Designing a minibinder for a MobA-like NTP transferase domain

The starting design is an 81-residue minibinder modelled against a MobA-like NTP transferase domain-containing protein from Synergistota. All structures and changes in binding here are computed by a model, not measured.

Target sequence: MNVILLGAGLSKRMGRQKLLLSFGDKNVIETVIENLRGAGLTRICAVLSREVASALASHAGTLEVGINEEPERGQSSSLAIGLEMLPEGEDFCIMLGDLPLARAQDIAALAKRFDGLPPEKSVLAPCRGGVFGHPMFYRSVWRERFRGASGDVGGKKILMRYEPEIERVSAPDSHFKDMDTPEEYEKRLKEA

Starting design: GNLGKNEYGNFRVLMRIRLGKTLIVILYKDKESGKYMIALFRRDENGEQTDEELEVAEDIDEEDVAATLRRMMDIAKERYQ

Computed backbone of the complex, before any changes:
């Protein structure tokens, strides 16, 4: 399974780079990478800022990296970089760098559920109350679908055009709760 | 993938950093000394690393890796993009 790990966000509301904040004996994004690898998802294509990539250099183990120089263009610009890094014709998942409590065993369960999907289902998505969580898993056809939508605003818009193909599944709260403020970071530390 | 498949002598690849479509920075660690090397290469039309080594920094201590990597990415942008 190929992972596009999104970690190029600006962290404006945090006041400093949230992905480099301490989380146990690691930082936030190192914890996410460890959880992905613990789930057996070892082909990680991380889309990062220069700052995050430089800071991870000696600590993250072997990593494939794409740099997003223009993160202000939103997550779609990072996704485009990640798609360029994938082997052709392969399935992938999209993971956020700020979900350190999405545990390896729960990620592995989602990956297994995705592998068992019928042909008419091309997306596995954690979902709660109409909100999608991460990681989200995609059949290889989605590479071109997302690429074709890059001129339009919103990957969610293209995703919803194919709503019948989405298998919605439950997942723990940790798969839905972004970490955007110091208060949210402190809460995640207590829940670790 | 097979992008930069090498163990380069005693070096192990730790990071392959793609900069736009045409450049790649590779972080290596020497398995024996524990020192680091950072090299900048061109990528071909298929996105694969070539033998065109544009810049190299050798014998880097762990404490200097982050700053050296940042400097290499700045060089890549300023001189080769």
């Amino acid at each position: 399974m190929n992972v596009i790990l999104l970690g190029a966000g600006l962290s404006k509301r945090m006041g400093r780079q949230k992905l480099l904040l301490s989380f146990g004996d690691k930082n936030v994004i190192e914890t996410v990478i460890e959880n992905l690898r613990g789930a057996g998802l070892t082909r990680i294509c991380a889309v990062l800022s220069r700052e995050v990539a430089s800071a991870l250099a000696s600590h993250a183990g072997t990593l494939e990296v794409g740099i997003n120089e223009e993160p202000e263009r939103g997550q779609s610009s990072s996704l485009a970089i990640g798609l360029e890094m994938l082997p052709e014709g392969e399935d992938f998942c999209i993971m956020l760098g700020d979900l350190p409590l999405a545990r390896a065993q729960d990620i592995a369960a989602l990956a297994k559920r995705f592998d068992g999907l019928p042909p008419e289902k091309s997306v596995l998505a954690p979902c709660r109350g109409g909100v999608f969580g991460h990681p989200m898993f995609y059949r290889s056809v989605w590479r071109e679908r997302f690429r074709g939508a890059s001129g339009d605003v919103g990957g969610k818009k293209i995703l919803m055009r194919y709503e019948p193909e989405i298998e919605r599944v439950s997942a723990p709260d940790s798969h839905f709760k972004d970490m955007d403020t110091p208060e949210e970071y402190e809460k995640r530390l207590k829940e670790a | 993938g097979n992008l930069g498949k090498n163990e380069y002598g005693n070096f192990r690849v730790l990071m392959r950093i793609r900069l736009g479509k045409t450049l790649i920075v590779i972080l290596y660690k020497d398995k024996e000394s524990g020192k680091y090397m950072i090299a900048l290469f061109r990528r071909d039309e298929n996105g694969e690393q070539t033998d065109e080594e544009l810049e190299v920094a050798e014998d880097i201590d762990e404490e200097d890796v982050a700053a050296t990597l940042r400097r290499m990415m700045d060089i890549a942008k300023e001189r080769y993009q």

The binder's first strand pairs with the target's Leu63–Ile67 strand through backbone hydrogen bonds. Along it, binder Met15, Ile17 and Leu19 cover a hydrophobic patch formed by target Leu56, Ala57, Leu63, Val65 and Ile67, while binder Arg16 and Arg18 form salt bridges with target Glu64. The binder's helix lies alongside, with Ala66 against target Ser54, and Met73, Asp74 and Lys77 around target Arg50.

Every edit is in the binder. Each mutant is compared with the parent sequence, meaning the best design up to that point.

Mutant 1. What do Leu14→Ala and Leu27→Ser do? Prediction: binding is about as likely as before, and the parent sequence stays. Position 14 bonds to target Leu63 through its backbone, which alanine preserves. Ser27, on the second strand, loses touch with target Ala57, but binder Ile26 and Val65 move in, perhaps compensating.

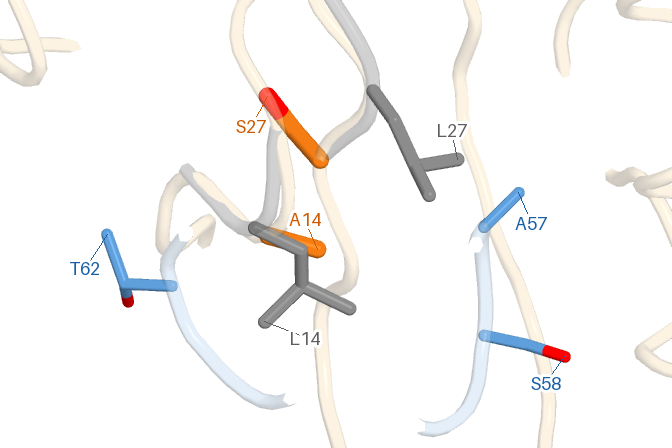
Leu14→Ala and Leu27→Ser with target Ala57, Ser58 and Thr62, showing old side chains in gray, new ones in orange and target residues in blue. In every panel, a dashed line is a polar contact in that particular model; the text goes by what most predictions agree on, which may be fewer bonds.

Mutant 2. How does Met15→Ile with Leu27→Met fare? Prediction: the model finds no real difference, so neither edit is kept. Ile15 gives up target Leu56 but still covers Ala57, Leu63 and Val65, and Met27 takes over leucine's contact with target Ala57. The patch remains largely covered by hydrophobic side chains.

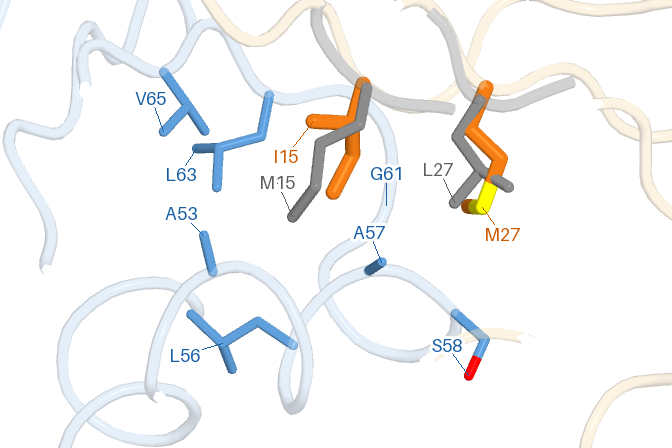
Met15→Ile and Leu27→Met with target Leu56, Ala57, Leu63 and Val65.

Mutant 3. What follows from Met15→Phe and Leu19→Val? Prediction: this mutant is less likely to bind, by the model, and is dropped. Phe15 keeps methionine's partners and adds target Ala60, while the shorter Val19 no longer reaches target Ile67. Either a rigid ring or that lost hydrophobic contact could be responsible.

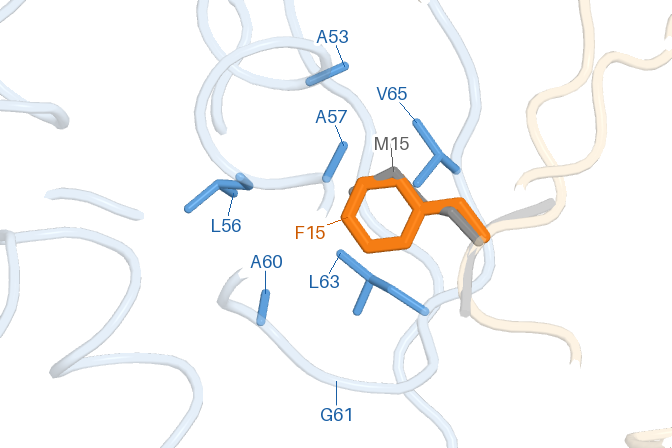
Met15→Phe with target Leu56, Ala57, Ala60, Leu63 and Val65.

Mutant 4. What about Leu14→Ile, Ala66→Pro and Met73→Ile? Prediction: the modelled chance of binding falls, so the parent sequence stands. Ile14 keeps its backbone bond, but Ile73 leaves target Ile67, and binder Arg18 loses its backbone bond to that residue. Pro66 still meets target Ser54, though proline lacks an amide hydrogen and may strain the helix.

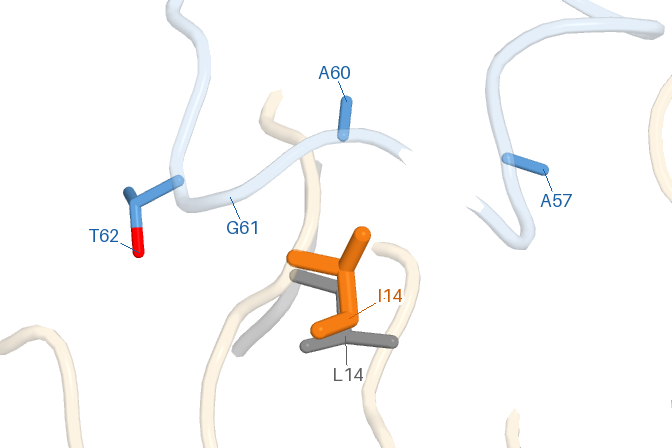
Leu14→Ile with target Ala57, Ala60, Gly61 and Thr62.

Mutant 5. How do Leu14→Met, Leu27→Ala and Asp30→His compare? Prediction: the model makes this mutant more likely to bind, and it becomes the parent sequence. Met14 bonds to target Leu63 as before, Ala27 leaves target Ala57, and position 30 stays off the interface. Binder Leu3 gains target Glu64 and binder Glu62 gains target Ser58, while binder Arg18 loses its salt bridge. These contacts do not clearly explain the gain.

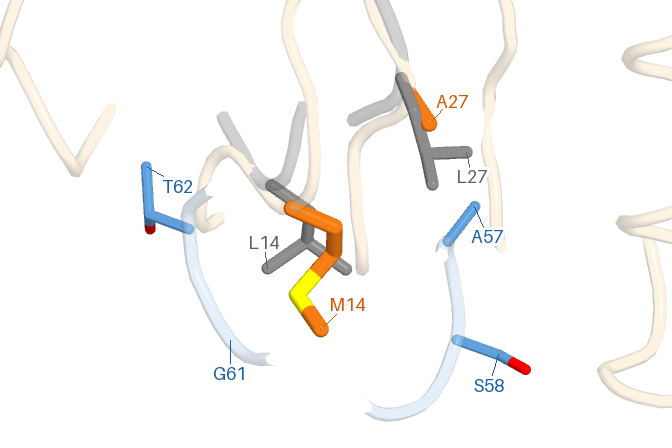
Leu14→Met and Leu27→Ala with target Ala57, Ser58 and Thr62.

Mutant 6. What happens with Arg16→Gln and Arg18→Lys? Prediction: binding becomes less likely in the model, and both edits are discarded. Neutral Gln16 retains the strand pairing but loses arginine's close fit and salt bridge with target Glu64. Lys18 forms its own bridge to Glu64 while leaving target Met85. A positive charge at 18 apparently cannot offset these losses.

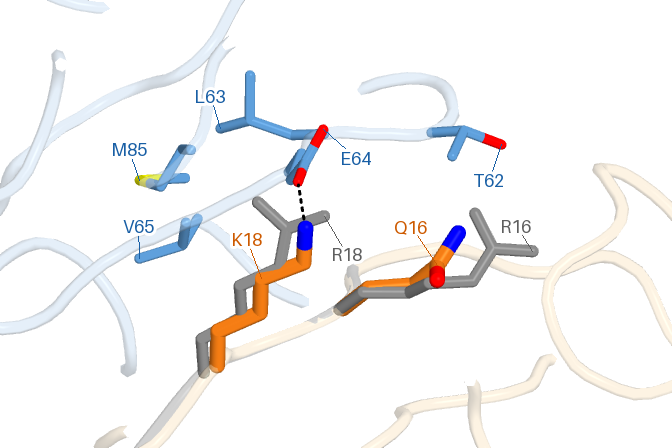
Arg16→Gln and Arg18→Lys with target Leu63, Glu64, Val65 and Met85.

Mutant 7. What is the effect of Arg16→Ser, Met73→Gln and Asp74→Gly? Prediction: the model rates it far less likely to bind, and it is set aside. The salt bridges from 16 to target Glu64 and from 74 to target Arg50 both vanish. Gln73 trades contact with target Arg50 and Ile67 for a hydrogen bond to Ser54, and binder Leu19 also leaves Ile67. The losses probably add up, and glycine may loosen the helix.

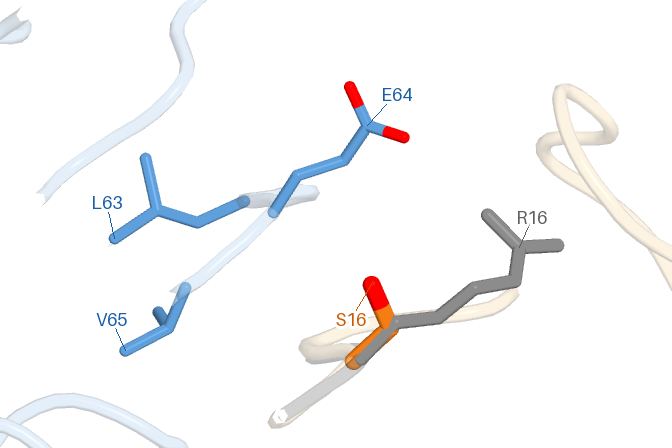
Arg16→Ser with target Leu63, Glu64 and Val65.

Mutant 8. Where do Met15→Val and Ala66→Thr lead? Prediction: to a design less likely to bind, by the model, so the parent sequence remains. The shorter Val15 picks up target Leu63 but loses Ala53 and Leu56. Thr66 adds a hydrogen bond to the backbone of target Ser54, and binder Arg18 regains its salt bridge. These polar gains may not repay thinner hydrophobic cover, or threonine may suit the helix poorly.

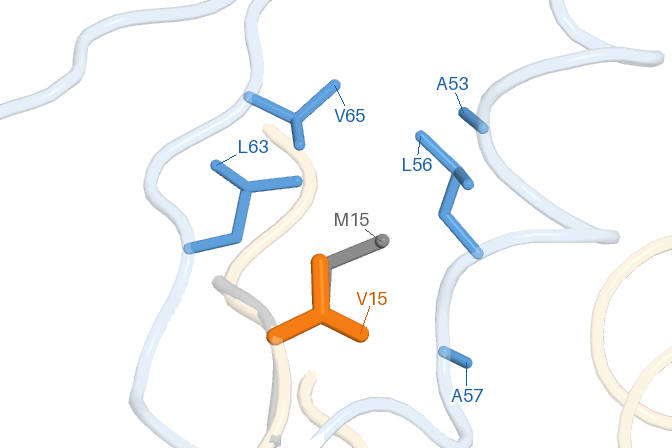
Met15→Val with target Ala53, Leu56, Ala57, Leu63 and Val65.

Mutant 9. What do Leu3→Met, Met73→Leu and Lys77→Glu change? Prediction: the computed likelihood of binding holds level, and none is kept. Loop residue 3 leaves target Glu64, and Leu73 keeps target Arg50 but not Ile67. Glu77 forms a salt bridge with Arg50 yet also approaches the negative target Glu69, so attraction and repulsion may cancel.

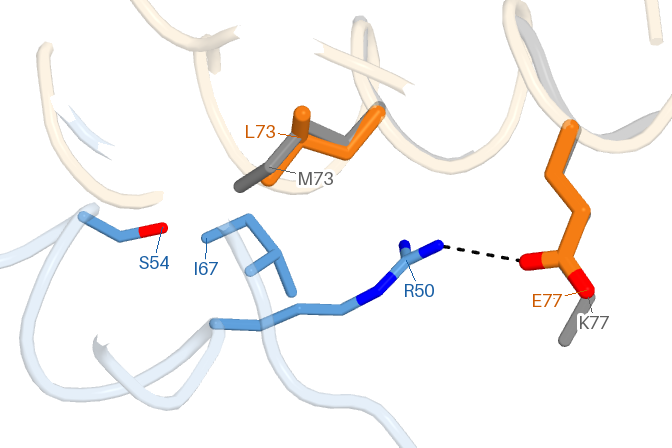
Met73→Leu and Lys77→Glu with target Arg50, Ser54 and Ile67.

Mutant 10. How does Arg18→Tyr with Arg70→Met perform? Prediction: it is more likely to bind, by the model, and both edits enter the parent sequence. Tyr18 keeps target Val65 and Met85, and now also rests against Glu64 and hydrogen-bonds to it. In the helix, Met70 keeps target Ser54 and adds side-chain contact and a backbone hydrogen bond with Arg50. An uncharged chain plausibly suits that positive neighbour, but either edit could supply the gain.

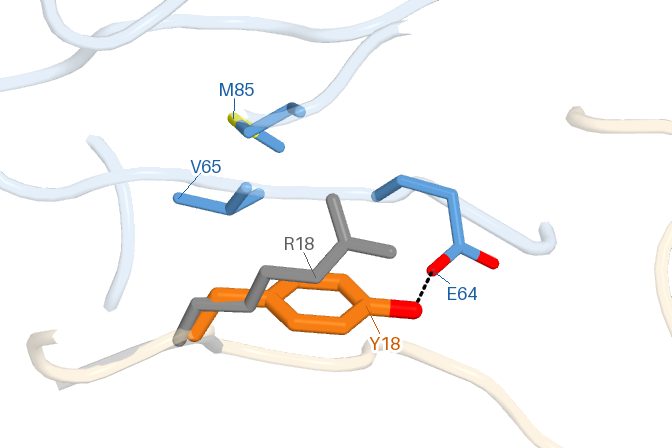
Arg18→Tyr with target Glu64, Val65 and Met85.

Mutant 11. What comes of Ile17→Phe, Ala66→Arg and Met70→Gln? Prediction: modelled binding becomes much less likely, and the mutant is dropped. Phe17 adds target Ala53 and Ala57, and Arg66 adds target Ala55, but Gln70 loses Arg50. Binder Met15 also leaves target Ala53, and binder Lys77 nears the like-charged Arg50. The bulkier residues may crowd the interface even as they touch more of it.

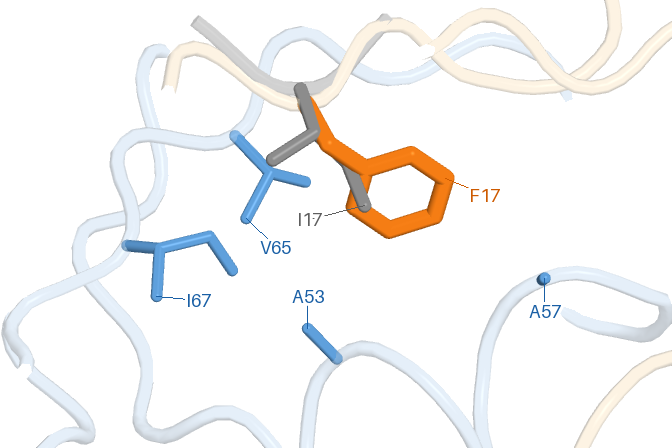
Ile17→Phe with target Ala53, Ala57, Val65 and Ile67.

Mutant 12. What about Gly4→Leu and Lys77→His? Prediction: the mutant is about equally likely to bind in the model, so nothing is carried forward. Leu4, in a loop previously clear of the target at this position, only grazes Glu64. His77 swaps a faint contact with target Glu69 for one with Arg50. Both positions seem peripheral.

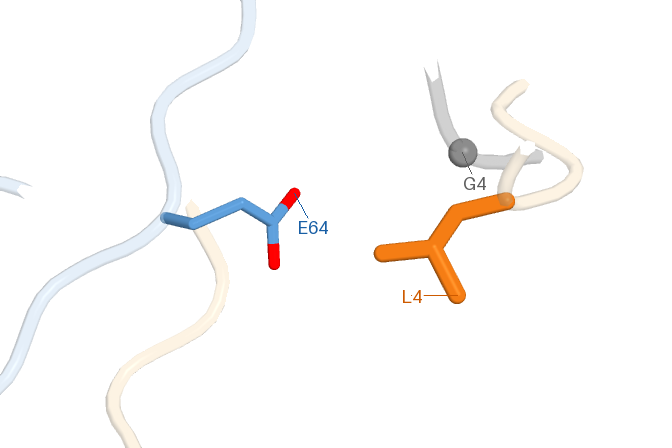
Gly4→Leu with target Glu64.

Mutant 13. How do Met15→Phe and Leu19→Met fare? Prediction: by the model, binding is far less likely, and the parent sequence stays. Phe15 again adds target Ala60, while Met19 leaves target Ile67 and merely brushes Arg50 and Glu69. As in mutant 3, the ring arrives together with a loss at 19, so their effects cannot be separated.

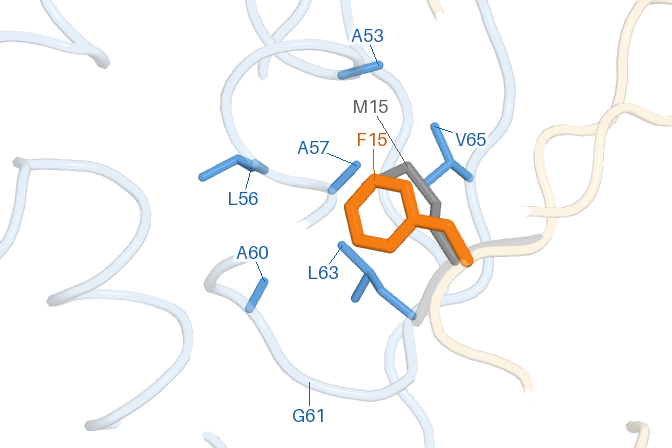
Met15→Phe with target Ala53, Leu56, Ala57, Ala60, Leu63 and Val65.

Mutant 14. What results from Ile17→Val and Asn46→Lys? Prediction: the modelled odds of binding are essentially unchanged, and neither edit is adopted. Val17, like isoleucine a branched residue suited to strands, still meets target Val65 and Ile67. Loop position 46 stays away from the target.

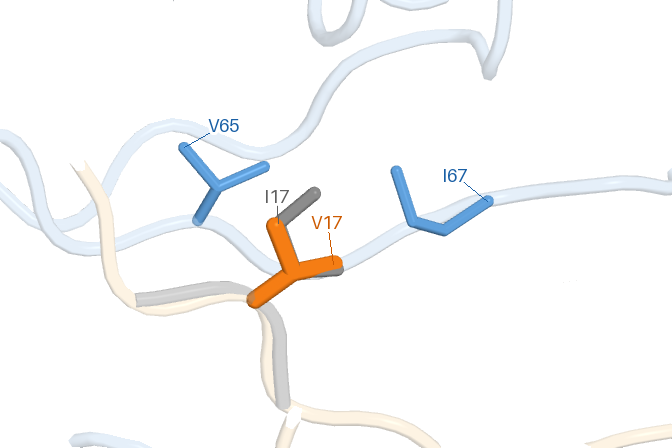
Ile17→Val with target Val65 and Ile67.

Mutant 15. What do Asn2→Asp, Leu69→Pro and Asp74→Asn do? Prediction: the model judges this mutant less likely to bind, and it is discarded. Asp2 loses light contacts with target Thr42 and Glu64, and Asn74 replaces the salt bridge to target Arg50 with a hydrogen bond. Pro69 keeps target Ser54 and adds Ala57 but may distort the helix. Binder Leu19 also leaves target Ile67.

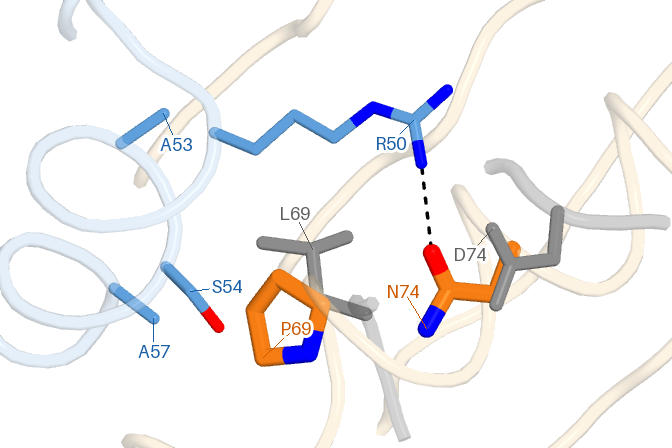
Leu69→Pro and Asp74→Asn with target Arg50, Ala53, Ser54 and Ala57.

Mutant 16. How do Ile17→Val, Glu53→Met and Lys77→His compare? Prediction: binding is about as likely as for the parent sequence, by the model, and the parent is retained. Val17 again holds target Val65 and Ile67. Loop position 53 is off the interface either way, and His77 gives up only a faint touch on target Glu69.

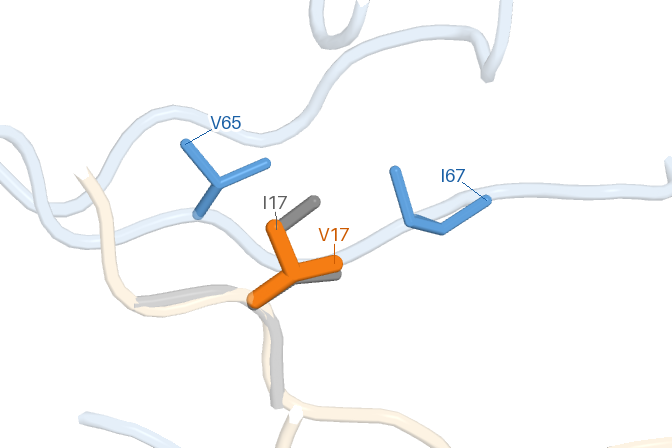
Ile17→Val with target Val65 and Ile67.

Mutant 17. What follows from Arg16→Asn and Tyr18→Ile? Prediction: the design is less likely to bind in the model, so the edits are not kept. The backbone bonds survive and Ile18 still meets target Met85, but neither side chain engages target Glu64. Losing both the salt bridge and the tyrosine's hydrogen bond is a plausible cause.

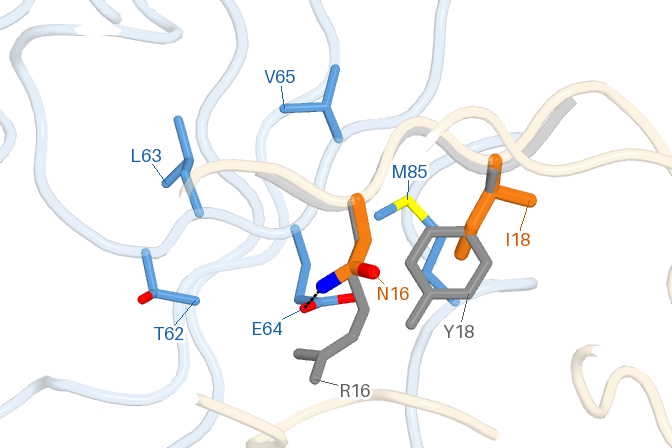
Arg16→Asn and Tyr18→Ile with target Leu63, Glu64, Val65 and Met85.

The best design overall is mutant 10, carrying Leu14→Met, Leu27→Ala, Asp30→His, Arg18→Tyr and Arg70→Met. The model is confident in its interface and rates it more likely to bind than the starting design.

Final design: GNLGKNEYGNFRVMMRIYLGKTLIVIAYKHKESGKYMIALFRRDENGEQTDEELEVAEDIDEEDVAATLMRMMDIAKERYQ

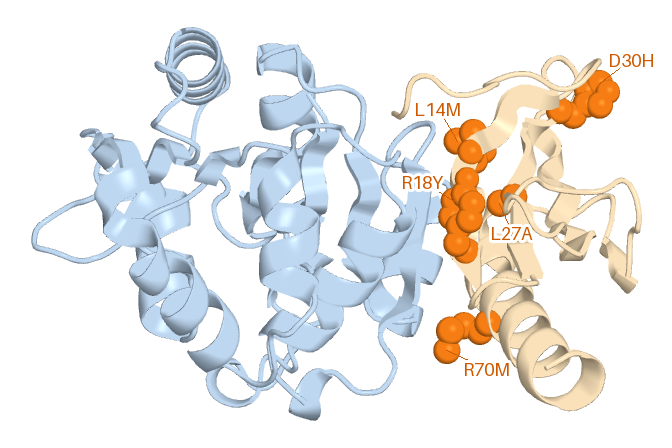
The final complex, with the target in pale blue, the binder in pale orange and side chains that differ from the start as orange spheres.

What does this target want? Because every mutant combines edits, the lessons for single positions are inferences. The predictions favor a binder strand paired with the target's backbone at Leu63 and Val65. Over the hydrophobic patch they favor nonpolar side chains of moderate size: methionine or isoleucine at binder position 15, isoleucine or valine at 17, and leucine at 19 to reach target Ile67. At target Glu64, they favor binder Arg16 for its salt bridge and Tyr18 for its ring and hydrogen bond.

On the binder's helix, the predictions favor a small Ala66 against target Ser54, and nonpolar Met70 and methionine or leucine at 73 against target Arg50, with Asp74 matching its charge. Binder positions 14, 27 and 77 appear more forgiving. The edits to avoid, each seen only in mutants predicted less likely to bind, are phenylalanine at 15 or 17, valine at 15, proline or glycine in the helix, larger residues at 66, and any replacement that gives up the contacts of Arg16, Leu19 or Asp74.